# Exploring an antibody interface with the molybdopterin synthase sulfur carrier subunit

The target is the molybdopterin synthase sulfur carrier subunit from Bacillota: MMTVEITTIMGLKALMGGNKDQSLTLPDGATVAAALDQLGKIYGPALQQRIFNDTHQLNPGIAVFVNGCVIFARLGLETPLQDGDAVLIFPPVGGG

The starting binder is an antibody Fv: VH: EVTLKESGPALVKPTQTLTLTCTFSGFLISEGPSNYGWIRQPPGKALEWLANIDDDDEKSYNPSLKNRLTISKDTSKNQVVLTMTNMDPVDTATYYCARNDDWDNEVWGQGTMVTVSS VL: DIQMTQSPSSLSASVGDRVTITCLASEDIKFSVAWYQQKPGKAPKLLIYAAVILQSGVPSRFSGSGSGTDYTLTISSLQPEDFATYYCQQYFDDHWTFGGGTKVEIK

Predicted complex (target, then binder):
């Protein structure tokens, strides 16, 4: 088992029980997809639908960083996670 | 196509209360998810965020102005409303409304100029 | 409140120049930075969000970078339509702040 640190803001924070920061326990070798799936299991379908579209890809505007690197510059949802990784999950900017 | 239009008085006297409305076309504000904001810009100066309201009626205000600002939604008129009390000449600015949704769409109104003078 | 210090306040550049604009946040904002372009008499237009992600329809000559407190907007080859004022904005907390703006003028 490994633990990663999740940070989120705005509407995603609200869908995660109001928690800006939380620790998430995952099987060793888990990917970003596995972390997001686990968060969806914990917090329910409103979060799942906010993060993923009908084909289980990230909705437009959802930004995910692992240790300061946006996942689209790596392997996307298949980006591997390690114990102690910092994961940022951000909604589209709040506009105005 | 979603469009936004700010409306309100072009001229306000000091100490009066300003009420601005943002009217939406092509989108019903009763249908979420969306985030709505008000931003102002004094002539020749930087943008300043004023207030924000989301679909759950969660509100945020610029802390330097929070006792003067009220943001609300009027779903029956498809409007987002900003009220600002105790207007002063330093509040002279163009006022914008803006909307963002969860699908990476951001739309601004054209802005409305409000002048505060005697 | 989180302050955003933007520099320079103005610059003069020629078509084809590389232009760099910086914003310093008063605390770590964890990539929660947006960059806006505003032309005279127009509303701001979102260019970049999450410090590094281009908004749909924005030309690839625009890019964002940075981390922690230091963030940068770069225009790799300035075009005539890029002469405008640029603003950074943080949205990490519930009290959003804009930088002071950078006016990019034709040389």

The site on the target includes a hydrophobic face (Phe65, Leu88, Phe90), a loop bearing Ile9 and Met10, the positively charged Lys13, Lys20 and Arg50, and a tail where Val93 precedes three glycines.

All structures and binding outcomes here come from computation, not measurement. Residues are numbered sequentially along each chain, and each round builds on, and is compared with, the best design so far.

## Round 1: What does light-chain serine 32 to alanine do?

Prediction: The variant is a better predicted binder and is carried forward.

Serine only grazes target Ile9 and Phe90, whereas alanine rests against Phe90. Light-chain Tyr91 also gains target Met10. Removing a hydroxyl probably suits these nonpolar surroundings.

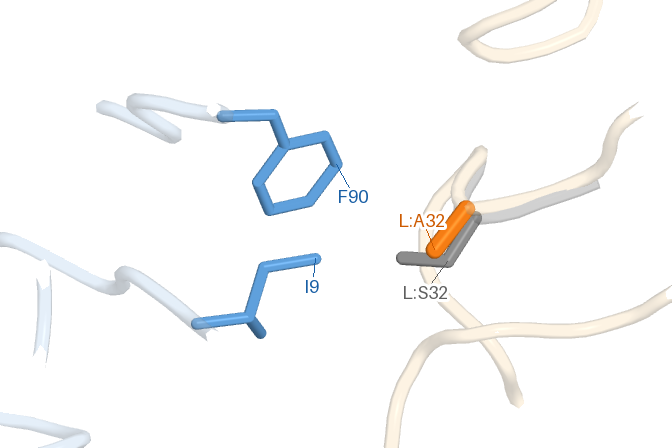
Light-chain serine 32 to alanine near target Ile9 and Phe90, with the old side chain gray, the new one orange and target residues blue. These views use one predicted model apiece and draw its polar contacts as dashes; a bond that most other predictions lack is treated as absent in the text.

## Round 2: What about heavy-chain glycine 37 to tyrosine, with light-chain lysine 30 to valine, phenylalanine 31 to glycine and aspartate 93 to glutamine?

Prediction: Predicted binding is greatly reduced.

Light-chain Phe31 had covered target Phe65, Gly68 and Leu88, a surface glycine has no side chain to fill. The variant cannot be placed reliably, so its contacts and the cause remain uncertain.

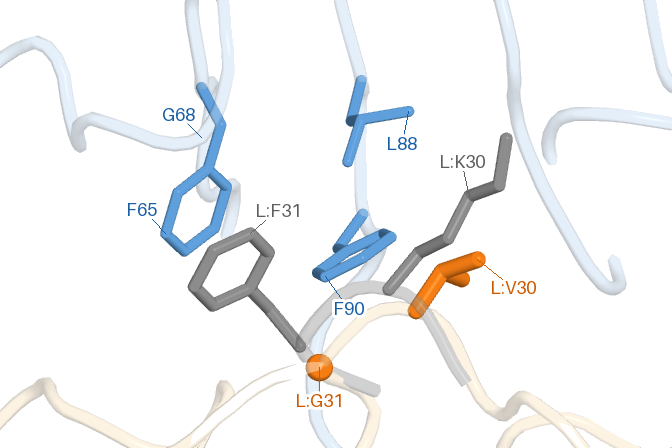
Light-chain phenylalanine 31 to glycine and lysine 30 to valine, near target Phe65 and Leu88.

## Round 3: How do heavy-chain glycine 37 to isoleucine, aspartate 56 to serine and glutamate 58 to aspartate fare with light-chain phenylalanine 92 to serine?

Prediction: This is a far poorer predicted binder.

Light-chain Ser92 keeps its backbone hydrogen bond to target Lys20 but loses the ring's packing against Ile9 and Lys20. Heavy-chain position 56 gives up its salt bridge to target Arg50. These losses may outweigh heavy-chain Ile37's new packing against target Gly96.

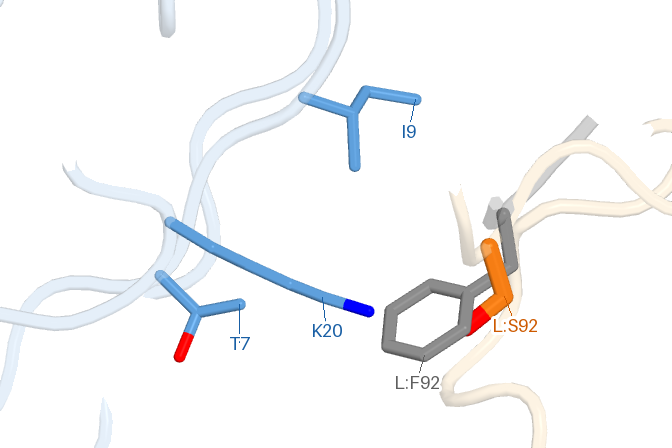
Light-chain phenylalanine 92 to serine, near target Ile9 and Lys20.

## Round 4: What follows from heavy-chain aspartate 102 to arginine?

Prediction: Predicted binding is essentially unchanged, and the round 1 design stays.

The salt bridge to target Arg50 disappears, and arginine merely brushes Gln49, Asn59, Pro60 and Pro92. New contacts may compensate: heavy-chain Asn35 hydrogen-bonds to the target's Gly94 backbone, and light-chain Ala34 meets target Val93.

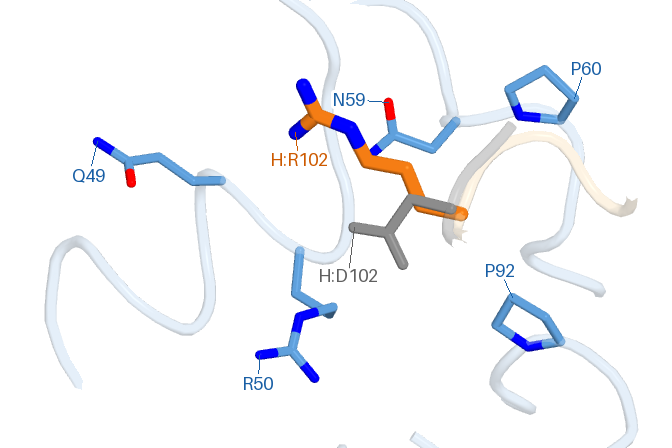
Heavy-chain aspartate 102 to arginine, near target Arg50 and Pro60.

## Round 5: What about heavy-chain asparagine 35 to aspartate, asparagine 52 to histidine and asparagine 100 to isoleucine, with light-chain aspartate 94 to glutamate?

Prediction: The set is predicted to destabilize the complex severely.

Heavy-chain Ile100 still touches target Val93, but its nonpolar side chain cannot keep asparagine's hydrogen bond to that residue's backbone. Light-chain Glu94 loses the salt bridge to target Lys13 despite retaining the charge, suggesting that length matters too.

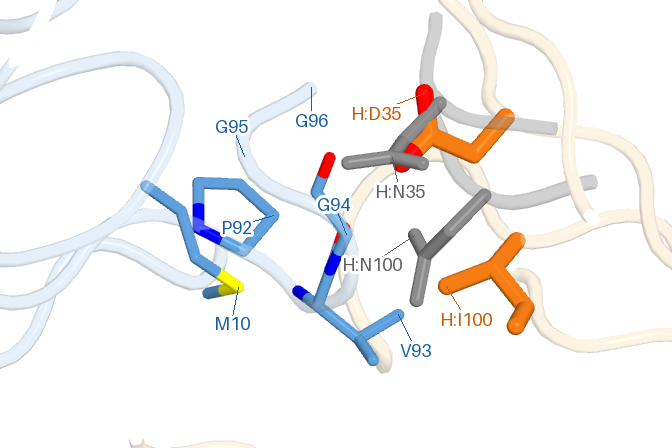
Heavy-chain asparagine 100 to isoleucine and asparagine 35 to aspartate, near target Val93 and Gly94.

## Round 6: How does heavy-chain aspartate 56 to methionine fare with light-chain phenylalanine 31 to tyrosine, alanine 50 to phenylalanine and valine 52 to leucine?

Prediction: Predicted binding is reduced.

Light-chain Phe50 spreads across target Phe65, Leu88 and Phe90, but light-chain positions 31 and 52 let go of Phe65. Heavy-chain Met56 trades a salt bridge to target Arg50 for packing. The antibody shifts, perhaps to accommodate the added bulk.

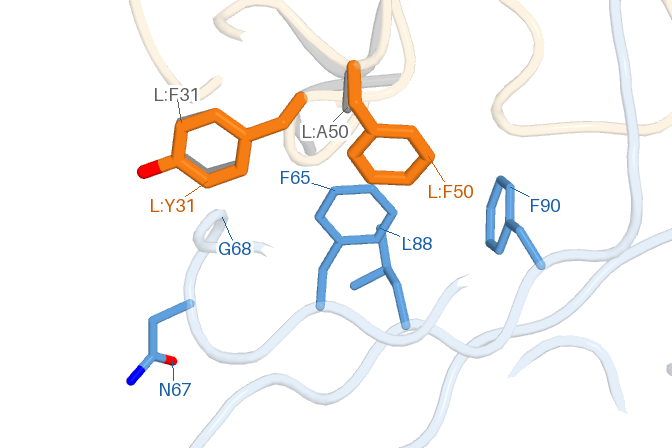
Light-chain phenylalanine 31 to tyrosine and alanine 50 to phenylalanine near target Phe65 and Leu88, with the old binder overlaid on the new pose.

## Round 7: What comes of heavy-chain glycine 37 to phenylalanine, aspartate 102 to serine and aspartate 104 to serine, with light-chain phenylalanine 92 to threonine?

Prediction: A much poorer predicted binder results.

Light-chain Thr92 only skims target Ile9 and loses Lys20, while salt bridges to target Arg50 and Lys13 vanish. Heavy-chain Asp102 was dispensable in round 4, so the other replacements are likelier causes.

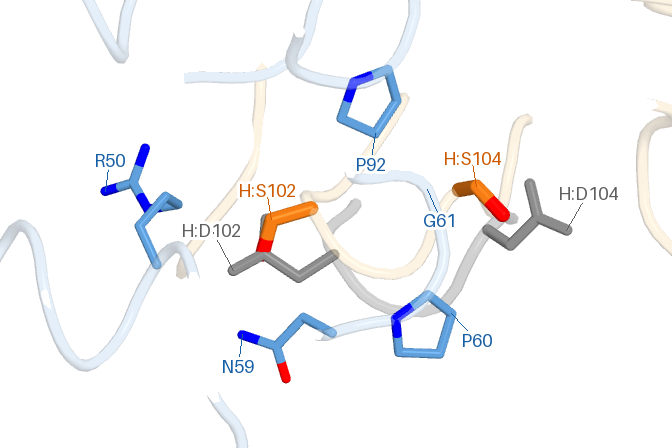
Heavy-chain aspartate 102 to serine and aspartate 104 to serine, near target Arg50 and Pro60.

## Round 8: What does light-chain tyrosine 91 to lysine do?

Prediction: This replacement alone sharply reduces predicted binding.

Tyrosine had nestled against target Ile9, Met10 and Val93. No dependable arrangement emerges for lysine, but burying a charge among those hydrophobic side chains would probably be costly.

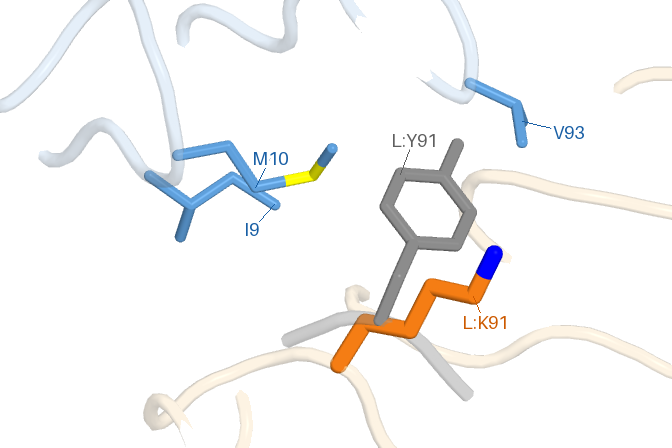
Light-chain tyrosine 91 to lysine, near target Ile9, Met10 and Val93.

## Round 9: What about heavy-chain aspartate 54 to leucine and aspartate 101 to serine, with light-chain phenylalanine 31 to leucine and tryptophan 96 to phenylalanine?

Prediction: Predicted binding is improved, making this the best design so far.

Heavy-chain Leu54 lies against target Met10, where aspartate had only grazed Gly11. Light-chain Leu31 preserves its predecessor's contacts, and Phe96 keeps target Met10. Light-chain Gln89 gains a hydrogen bond to the target's Gly95 backbone. Extra nonpolar contact and a resettled tail may both contribute.

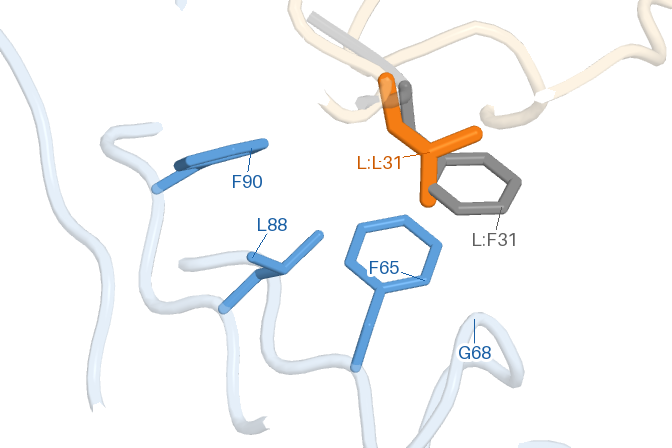
Light-chain phenylalanine 31 to leucine, near target Phe65, Gly68 and Leu88.

## Round 10: How do heavy-chain aspartate 55 to tryptophan, serine 101 to valine and tryptophan 103 to serine fare with light-chain phenylalanine 92 to aspartate?

Prediction: Together they are predicted to destabilize the complex greatly.

Light-chain Asp92 gains a salt bridge to target Lys20 but surrenders packing against Thr7, Ile9 and Lys20. Heavy-chain position 55 loses its bridge to target Arg50. The new charge pair apparently cannot repay the losses.

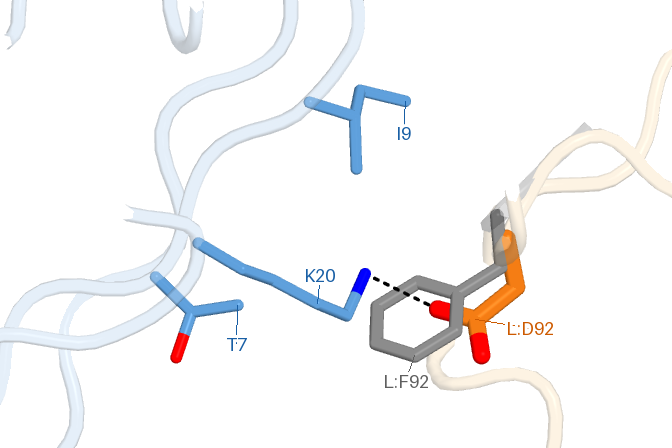
Light-chain phenylalanine 92 to aspartate, near target Thr7, Ile9 and Lys20.

## Round 11: What comes of heavy-chain aspartate 56 to leucine, with light-chain lysine 30 to histidine, leucine 31 to methionine and alanine 32 to aspartate?

Prediction: The variant is a far poorer predicted binder.

Its placement is too uncertain to read contacts. Light-chain residues 30 to 32 had covered the hydrophobic face, so introducing a charge beside target Phe90 is one plausible cause.

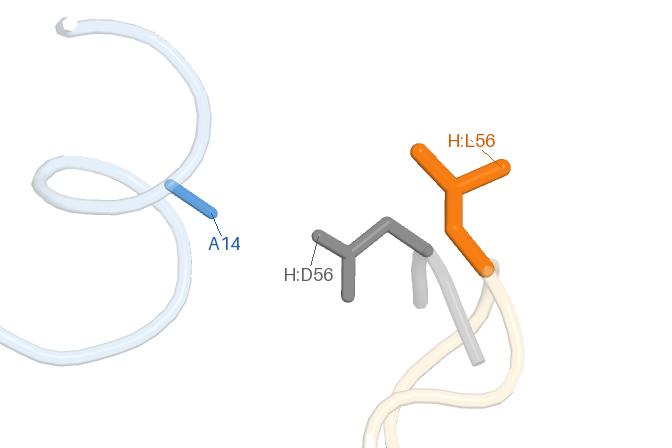
Heavy-chain aspartate 56 to leucine near target Ala14, with the variant overlaid on the earlier pose.

## Round 12: What about heavy-chain aspartate 55 to glutamate and asparagine 100 to tryptophan, with light-chain glutamine 89 to leucine and phenylalanine 92 to aspartate?

Prediction: Predicted binding falls steeply.

Heavy-chain Glu55 keeps the bridge to target Arg50, but the antibody moves. Hydrogen bonds from heavy-chain Asn100 and light-chain Gln89 to the target's tail disappear, as does light-chain Phe92's packing. Tryptophan may crowd the tail.

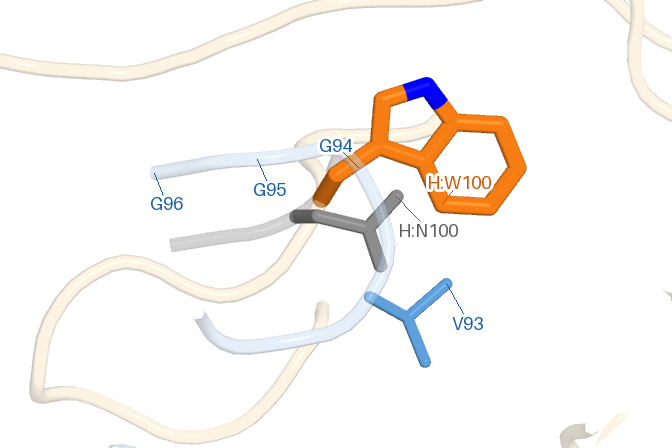
Heavy-chain asparagine 100 to tryptophan, near target Val93 through Gly96.

## Round 13: What follows from light-chain leucine 31 to lysine?

Prediction: Lysine makes a poorer predicted binder.

It retains target Phe65 and Gly68 but loses Leu88, and hydrogen bonds to the target's tail break elsewhere. A charged tip probably suits this oily face less well than leucine does.

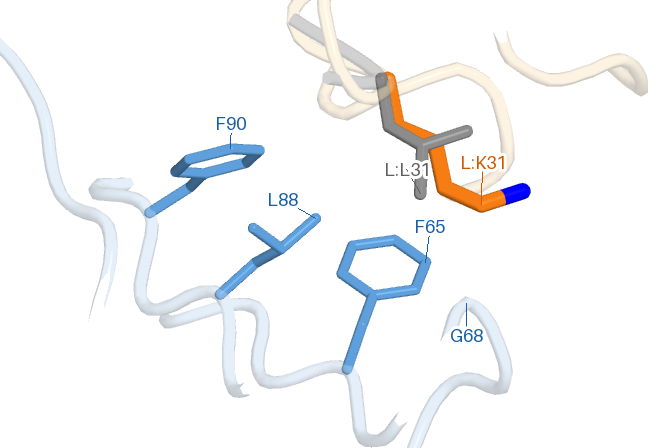
Light-chain leucine 31 to lysine, near target Phe65 and Leu88.

## Round 14: How do heavy-chain asparagine 35 to aspartate, asparagine 100 to alanine and glutamate 106 to aspartate fare with light-chain phenylalanine 96 to glutamine?

Prediction: They are predicted to stabilize the complex, and all are kept.

Heavy-chain Asp35 forms a salt bridge with target Arg50, and light-chain Gln96 exchanges packing for a hydrogen bond to the target's Gly94 backbone. These gains may offset the tail hydrogen bonds lost with heavy-chain Asn100. Asp35 also appeared in round 5 without this bridge, so its value seems to depend on context.

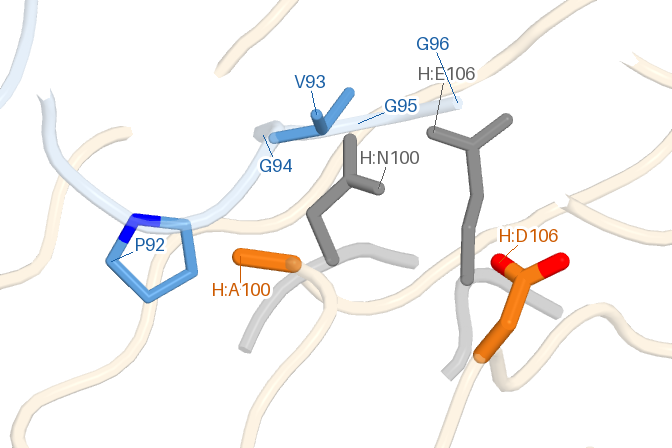
Heavy-chain asparagine 100 to alanine and glutamate 106 to aspartate, near target Pro92 through Gly96.

## Round 15: What comes of heavy-chain serine 34 to leucine and leucine 54 to asparagine, with light-chain tyrosine 49 to isoleucine and aspartate 94 to alanine?

Prediction: Predicted binding is much reduced.

Light-chain Ile49 keeps target Val93 but loses Gly61, and light-chain Ala94 cannot pair with target Lys13. Heavy-chain Asp35's bridge to target Arg50 also breaks. Losing these charge pairs plausibly contributes.

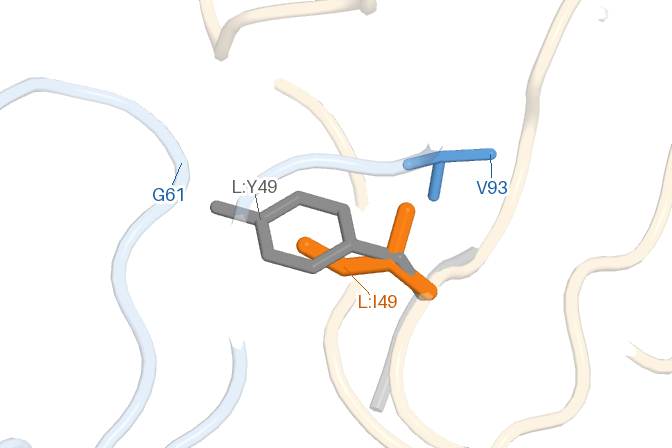
Light-chain tyrosine 49 to isoleucine, near target Gly61 and Val93.

## The resulting design

The best design overall combines rounds 1, 9 and 14 and is a far better predicted binder than the start, with a confidently modelled interface: VH: EVTLKESGPALVKPTQTLTLTCTFSGFLISEGPSDYGWIRQPPGKALEWLANILDDDEKSYNPSLKNRLTISKDTSKNQVVLTMTNMDPVDTATYYCARASDWDNDVWGQGTMVTVSS VL: DIQMTQSPSSLSASVGDRVTITCLASEDIKLAVAWYQQKPGKAPKLLIYAAVILQSGVPSRFSGSGSGTDYTLTISSLQPEDFATYYCQQYFDDHQTFGGGTKVEIK

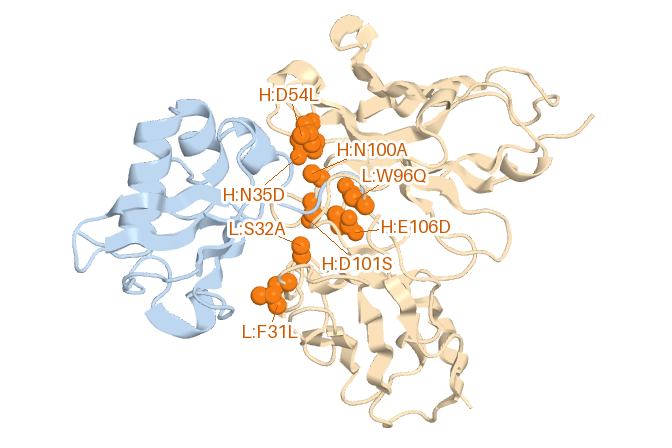
The final complex, with the target pale blue, the binder pale orange and side chains that differ from the start as orange spheres.

## What this target wants

The predictions favor modestly sized nonpolar side chains against the target's hydrophobic face: light-chain Leu31, Ala32, Ala50 and Val52. Around target Ile9 they favor aromatic rings, light-chain Tyr91 and Phe92. Single replacements support the choices at positions 31, 32 and 91; the others are inferred from combinations.

Acidic partners appear to suit the basic residues, with light-chain Asp94 facing target Lys13 and heavy-chain Asp35 facing target Arg50. The target's glycine tail offers backbone hydrogen bonds, taken up by light-chain Tyr36 and Gln96, with a small alanine nearby at heavy-chain position 100.

The predictions argue against lysine at light-chain positions 31 and 91. More tentatively, they disfavor removing the ring at light-chain position 92, crowding the hydrophobic face, or placing bulky residues at heavy-chain positions 37 and 100, since those changes only came alongside others.